The starting design is a nanobody modelled against a DUF1488 domain-containing protein, with its CDR2 against a target loop and its CDR3 along a neighbouring helix. All structures and binding effects described here are computed, and none has been measured.

Target sequence: MEALDFEPRVLANRRGVAFALAHANSTVQCVITLTTLQTHFWLDPQASDTQVLKTFRDGYGRIRAIAERKMLAHPAAKLELTPDDFARP

Starting nanobody: EVQLVESGGGLVQPGGSLTLSCAASGFTISGYLMAWYRQAPGKKRELVAGINTSGFTKYMDSVKGRFTISRDNAKNSVYLQMNSLRAEDTAVYYCAAIDLQYYSGGDEADYWGQGTLVTVSS

Backbone model:
């Protein structure tokens, strides 16, 4: 598992988890919403920040794969992952 | 070699109780979402209960309040306590280990047990 310059962190407003993704020769700033983690990754709605990060790390492989797919379809320096991004094949 | 081995199934009368156990070998359950699924004849396999790596549980609506899933990472085992059993709970029950990196919902899992039969009948 390769994380670039930033450790994942829970956003101050708890909207999601911020992380960074290496793509081509640059870094993409990503957020996955807490709703996404609750819907698709079994996150406890009452989870602490520590538990949120554990859930993120447990699911990181799929999160990265979906983020990479979304970025290829819609290139941008910033990316947000929402429940619709994980809903189906 | 990875194995999940269920035990504890059997014949029980309506209103009775059973405890299912699932012992894992060849891997450590601590990193997995562990779940029980069931399949009745002629029906699709369905998620009954799940427990994530931090102990958060979810249950299908029809078993909520009657079934309790638990995990013991030190014993590498998962349990399903089934109380107030009903005829509609009759099914083969499967233990499953799910790596959240690949989970997309439904009945997908990385490892499955062989199943243990629960029959609720008078």
């Amino acid at each position: 598992m390769e994380a670039l310059d930033f450790e994942p962190r829970v956003l101050a407003n708890r909207r999601g988890v911020a992380f960074a993704l290496a793509h081509a020769n640059s870094t993409v700033q990503c957020v996955i919403t807490l709703t996404t983690l609750q819907t698709h990754f079994w996150l406890d709605p009452q989870a602490s920040d520590t538990q949120v990060l554990k859930t993120f790390r447990d699911g990181y492989g799929r999160i990265r794969a979906i983020a990479e797919r979304k970025m290829l379809a819609h290139p941008a320096a910033k990316l947000e992952l929402t429940p619709d991004d994980f809903a189906r094949p | 070699e990875v194995q999940l081995v269920e035990s504890g199934g059997g014949l029980v009368q309506p209103g009775g109780s059973l405890t299912l156990s699932c012992a894992a070998s060849g891997f450590t359950i601590s990193g997995y979402l562990m779940a029980w699924y069931r399949q009745a004849p002629g029906k699709k396999r369905e998620l009954v209960a799940g427990i994530n790596t931090s102990g958060f549980t979810k249950y299908m609506d029809s078993v909520k309040g009657r079934f309790t899933i638990s995990r013991d990472n030190a014993k590498n085992s998962v349990y399903l306590q089934m109380n107030s059993l009903r005829a509609e709970d009759t099914a083969v029950y499967y233990c499953a280990a799910i790596d959240l990196q690949y989970y997309s919902g439904g009945d997908e899992a990385d490892y499955w047990g062989q199943g243990t039969l629960v029959t609720v009948s008078s």

Numbering runs sequentially along each chain, without an antibody scheme, and residues belong to the nanobody unless marked as the target's. Leu33, Leu47, Phe56 and Lys58 gather around target Trp42, whose backbone hydrogen-bonds to Asn52. Thr53 hydrogen-bonds to target Lys54 and Asp58. In CDR3, Leu100 rests on target Phe41 and Asp58, Gln101 lies over target Gly59 and Gly61, and the backbone of Tyr103 bonds to target Arg62.

## Variant 1

With L100D and Y103R, the modelled interface deteriorates, and the starting design remains the parent sequence. No reliable pose emerges. Aspartate would replace leucine's packing with a negative charge beside target Asp58, while arginine would approach target Arg62, so either repulsion could contribute.

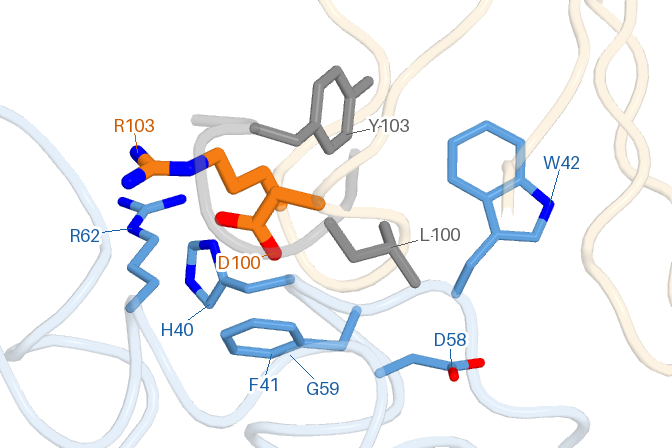
L100D and Y103R laid onto the parent pose, with old side chains gray, new ones orange, and target residues, including Phe41, Asp58 and Arg62, blue. These views use one predicted model apiece and draw its polar contacts as dashes; the text counts only contacts that most of the models share.

## Variant 2

F56N with Q101N is expected to help, and this becomes the parent sequence. Both asparagines make lighter contact than their predecessors, giving up the ring's packing along target Trp42 to Pro45 and the glutamine's on the helix. The pose shifts, however: Asn52 gains a bond to the backbone of target Phe41, Ile98 replaces Leu47 against target Trp42, and the backbone bond to target Arg62 passes from Tyr103 to Asp99. The benefit may lie in this reseating.

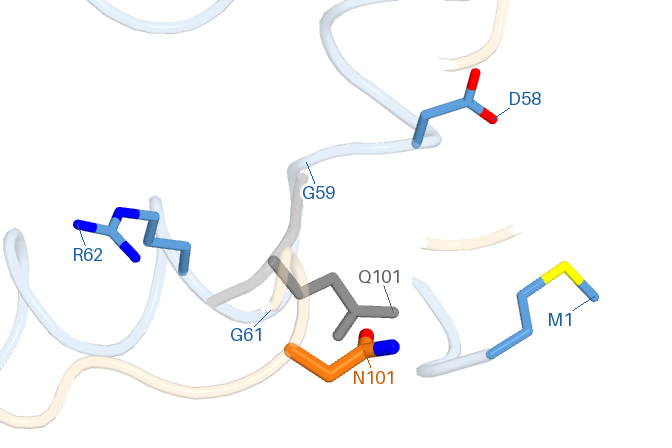
Q101N beside target Gly59, Gly61 and Arg62.

## Variant 3

Combining G50R and D107N is expected to give a much weaker binder, and both are dropped. The model cannot place it with confidence. Gly50 grazes target Trp42, where arginine probably lacks room, and neutralizing Asp107 would remove its salt bridge to target Arg88.

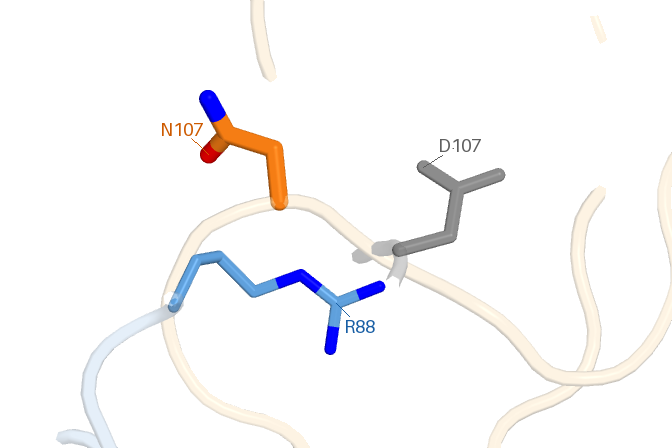
D107N overlaid on the parent pose near target Arg88.

## Variant 4

Y102A and Y103W together are expected to hurt, so the parent sequence stands. In the parent, the Tyr102 backbone bonds to target Arg62, and Tyr103 lies against target Arg62, Ile66 and Arg69. A bulkier indole may fit that helical surface poorly, or alanine may loosen CDR3, but the pose is too uncertain to tell.

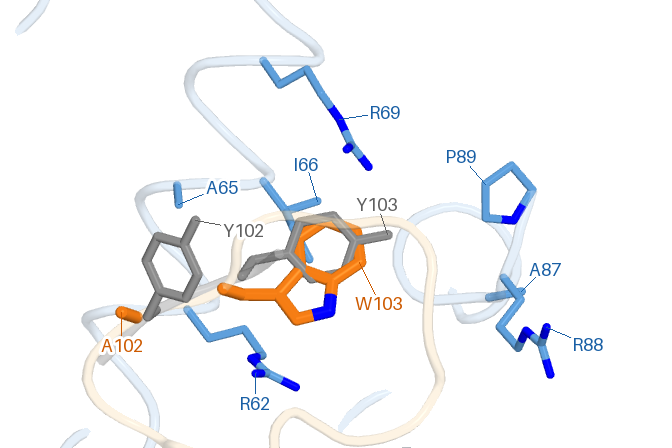
Y102A and Y103W with target Arg62, Ile66 and Arg69.

## Variant 5

The modelled interface improves with D99S and E108Y, and both are kept. Glu108 only brushes target Arg88, whereas tyrosine packs against it, as aromatic rings often do with arginine. Ser99 loses the backbone bond to target Arg62 in this model. The new packing is a plausible explanation, though neither mutation is tested alone.

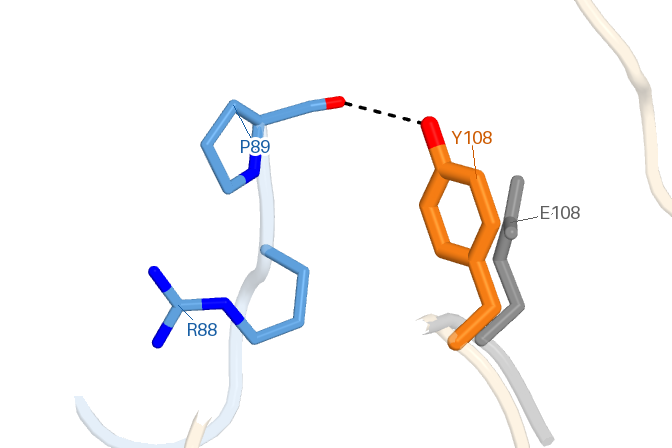
E108Y beside target Arg88 and Pro89.

## Variant 6

S54D plus Y102R is expected to make a stronger binder, which becomes the parent sequence. In CDR2, serine's hydrogen bond to target Lys54 gives way to packing and a salt bridge. That attraction may outweigh the like charge of nearby target Asp58 and the loss of Ile98 packing on target Trp42. Residue 102 skims target Gly61 and Arg62 before and after, leaving its share unclear.

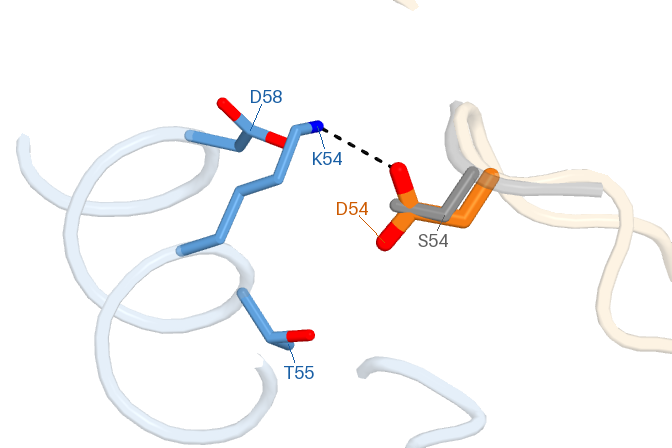
S54D with target Lys54, Thr55 and Asp58.

## Variant 7

With N56F and N101E, the modelled interface deteriorates, and neither is retained. Phenylalanine recovers packing on target Leu43, Asp44 and Pro45, but the pose moves. Asn52 loses its bond to target Phe41 and its packing on target Trp42, while Thr53 switches from target Asp58 to target Lys54. New packing of Ala35 and Ile98 on the tryptophan apparently fails to compensate. Glu101, still in light contact, also brings negative charge near target Asp58.

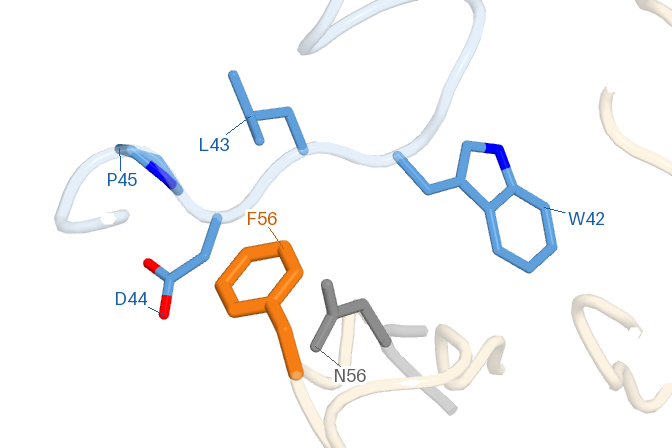
N56F along the target loop from Trp42 to Pro45.

## Variant 8

N52I with D54Q is expected to hurt badly and is set aside. No dependable pose is found. Isoleucine cannot reproduce the hydrogen bonds from the Asn52 side chain to the backbone of target Phe41 and Trp42, and glutamine cannot form a salt bridge with target Lys54.

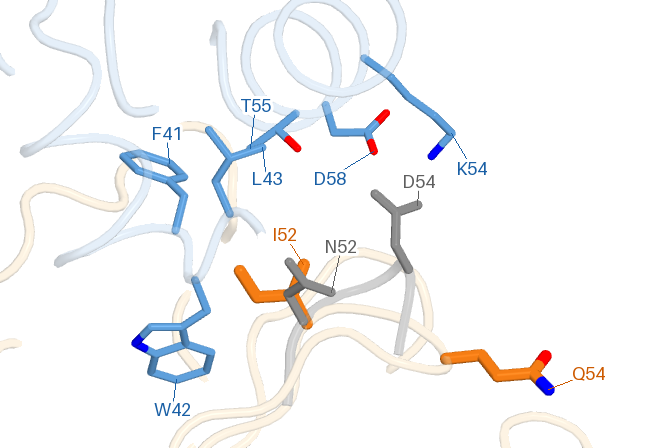
N52I and D54Q superimposed on the parent pose near target Phe41, Trp42 and Lys54.

## Variant 9

Pairing M34D with N52I makes the modelled interface deteriorate sharply, leaving the parent sequence unchanged. The placement is again uncertain, and the shared loss of Asn52 is a likely cause. Met34 hardly meets target Trp42, but this position normally points into the nanobody core, where a charge could be disruptive too.

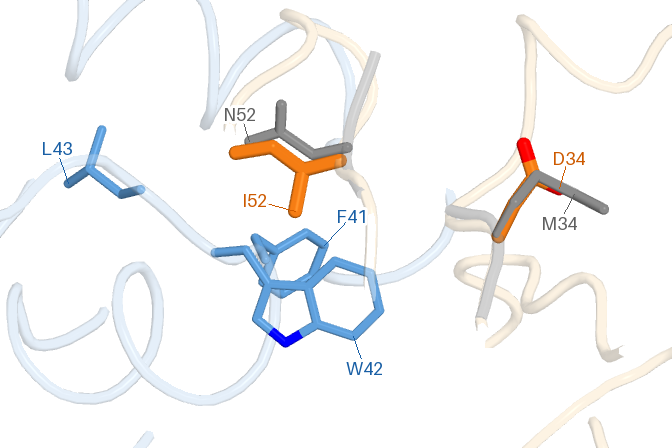
M34D and N52I laid onto the parent pose beside target Phe41, Trp42 and Leu43.

## Variant 10

The N56H and S99E variant is expected to be a far weaker binder and is discarded. It has no trustworthy pose. Asn56 only grazes target Trp42 and Asp44, as Ser99 does target Arg62, so the old contacts do not explain so large an effect.

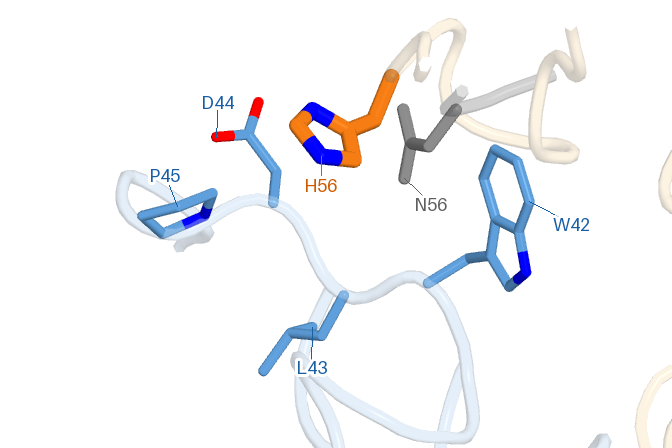
N56H near target Trp42 and Asp44.

## Variant 11

G105P alone improves the modelled interface and joins the parent sequence. Glycine has no persistent contact here, while proline sits against target Arg69 and may also stiffen CDR3. Packing is added elsewhere too, with Tyr37 on target Pro89, Ile98 on target Trp42 and Tyr103 on target Arg62, although Tyr108 gives up a hydrogen bond to target Arg88.

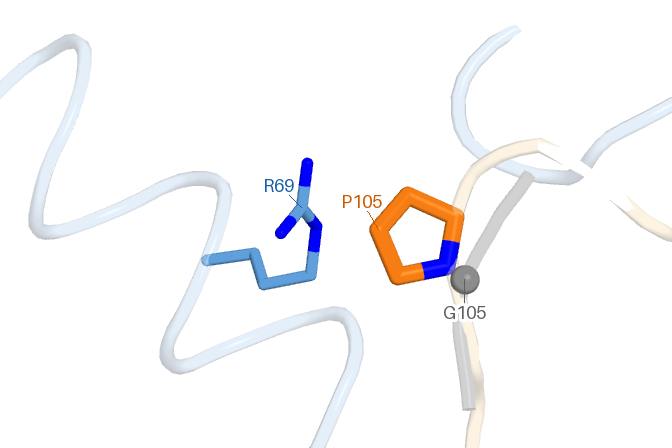
G105P beside target Arg69.

## Variant 12

N52Y is expected to hurt severely and is not kept. The nanobody no longer settles into a clear pose, and this time the effect belongs to position 52 alone. A small amide can bond to the backbone of target Phe41 and Trp42 at close range, a geometry that neither tyrosine nor isoleucine is likely to match.

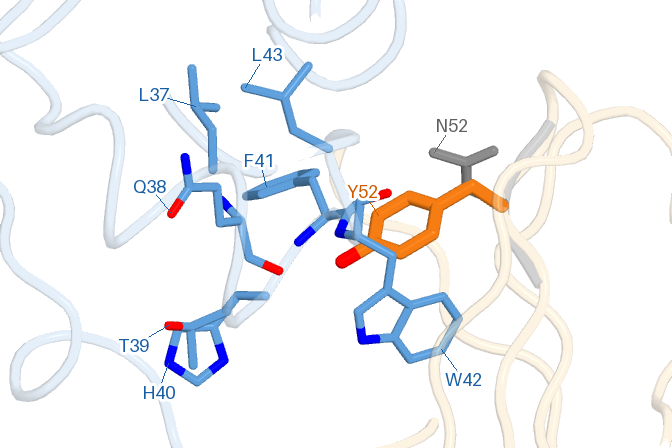
N52Y overlaid on the parent pose near target His40, Phe41 and Trp42.

## Variant 13

R102K leaves the modelled interface essentially unchanged, and the parent sequence keeps arginine. Both residues bond to target Arg62 through their backbone, which probably explains why one long cationic side chain serves as well as the other.

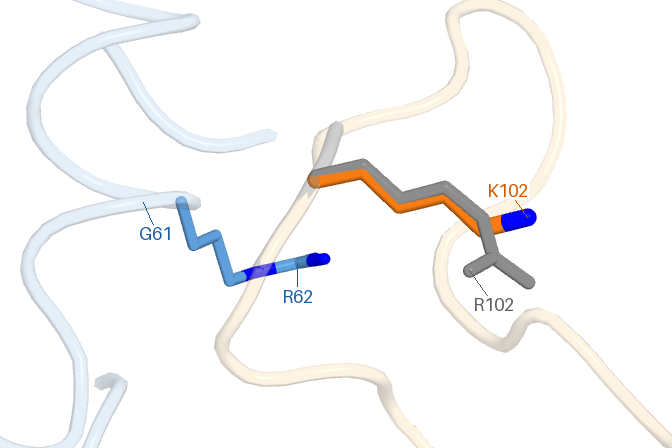
R102K with target Gly61 and Arg62.

## Variant 14

S99E and Y103L are expected to yield a much weaker binder, so neither carries forward. No convincing pose remains. In the parent, the Ser99 backbone bonds to target Arg62, while Tyr103 covers target Arg62, Ile66 and Arg69 and bonds to the backbone of target Ala87. Leucine lacks both ring and hydroxyl, but S99E also appears in variant 10, so either could be responsible.

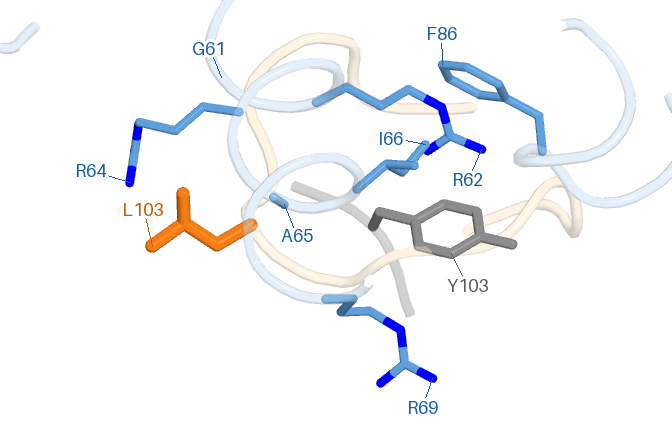
Y103L placed on the parent pose among target Arg62, Ile66, Arg69 and Phe86.

## Variant 15

K58I is expected to make little difference and is not adopted. Isoleucine leans on target Trp42 as lysine does, suggesting that this contact needs only an aliphatic surface. Asn56 gains contacts with target Trp42 and Asp44, while Tyr37 loses its packing on target Pro89, and Ser99 and Arg102 lose their bonds to target Arg62.

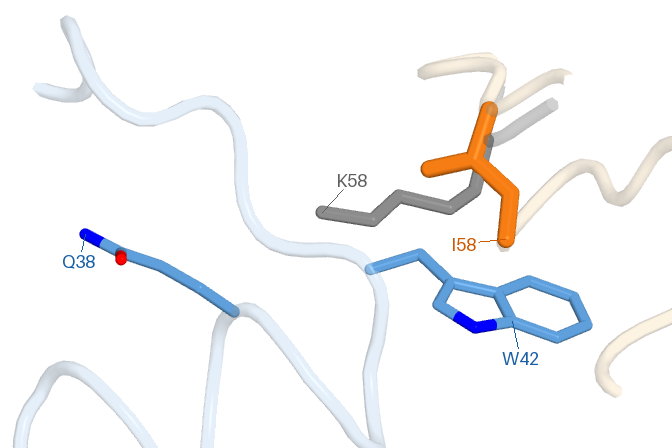
K58I beside target Gln38 and Trp42.

## Variant 16

With L100V and R102K, the modelled interface deteriorates greatly, and the parent sequence stays. Leucine spans target Phe41, Asp58 and Gly59, but the shorter valine retains only the aspartate, and the main-chain bond to target Arg62 moves to Asn101. Residues 99 and 102 also lose their bonds to that arginine. Since R102K alone is neutral, valine is the likely cause.

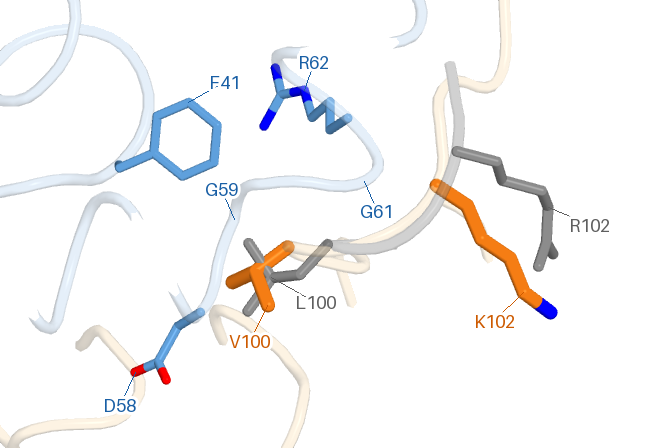
L100V and R102K with target Phe41, Asp58, Gly59 and Arg62.

## Variant 17

G55D and K58M together are expected to help, and both enter the parent sequence. Methionine takes over lysine's packing on target Trp42, while residue 55 makes no lasting contact in either form. A flexible thioether suits an indole ring, but the unchanged contacts do not reveal which mutation matters.

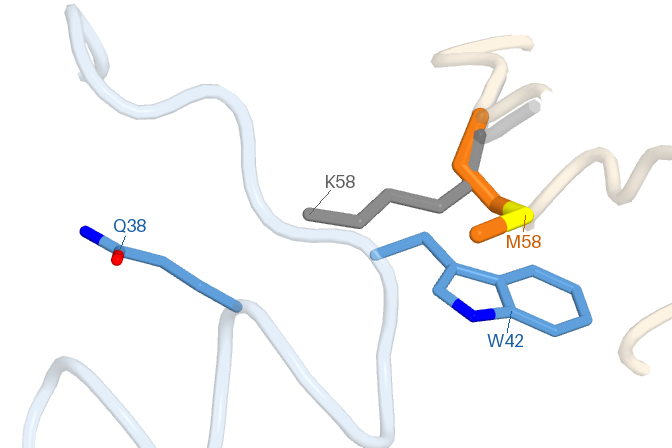
K58M beside target Gln38 and Trp42.

## Variant 18

G50K is expected to produce a far weaker binder and is rejected. As with arginine at this position, no reliable pose is found. Glycine's faint contact with target Trp42 probably marks space that the tryptophan needs and a long charged side chain would invade.

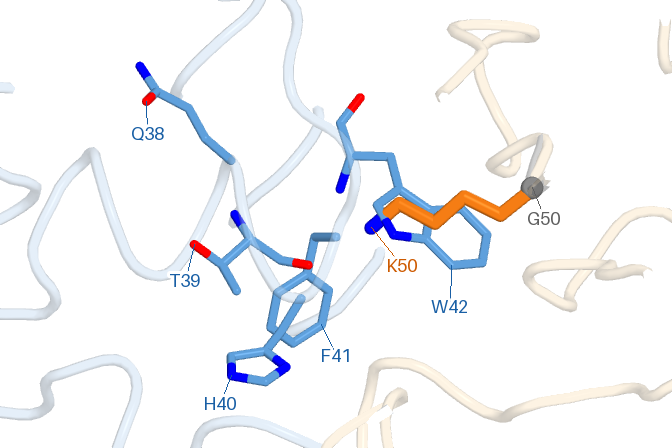
G50K laid onto the parent pose near target His40, Phe41 and Trp42.

## The resulting design

The best design is variant 17, carrying S54D, G55D, F56N, K58M, D99S, Q101N, Y102R, G105P and E108Y. Its interface is confidently modelled, and it is expected to be a much stronger binder than the starting nanobody.

Final sequence: EVQLVESGGGLVQPGGSLTLSCAASGFTISGYLMAWYRQAPGKKRELVAGINTDDNTMYMDSVKGRFTISRDNAKNSVYLQMNSLRAEDTAVYYCAAISLNRYSPGDYADYWGQGTLVTVSS

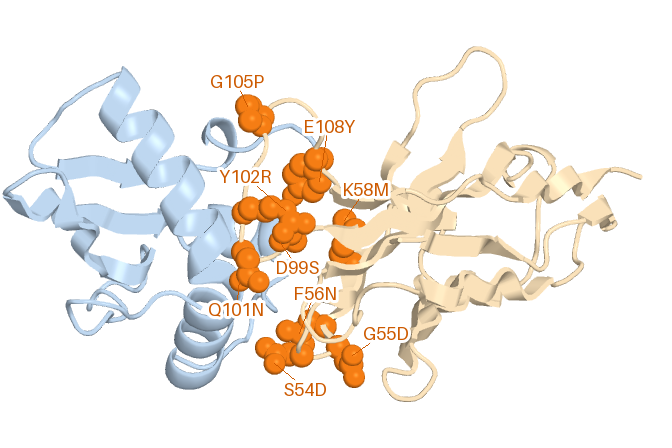
The whole final complex, with the target pale blue, the nanobody pale orange and side chains that differ from the start as orange spheres.

The predictions favor a binder that encloses target Trp42 with nonpolar side chains, here Leu33, Met58 and Ile98, while Gly50 leaves room and Asn52 bonds to the adjoining target backbone. Beside this patch they favor polar partners, with Thr53 bonding to target Asp58 and Asp54 pairing with target Lys54.

Along the helix, the favored CDR3 holds target Arg62 through backbone hydrogen bonds and reaches target Phe41 with the full length of Leu100. Rings cover the remaining surface: Tyr103 on target Arg62, Ile66 and Phe86, Pro105 on target Arg69, and Tyr108 on target His40 and Ala87 to Pro89. Framework Tyr37 and Leu47 also meet target Pro89.

The predictions argue most clearly against long cationic residues at position 50, bulky replacements for Asn52, and shortening Leu100 to valine. Glutamate at 99 and replacements for Tyr103 also look unfavorable, though that evidence comes only from paired mutations.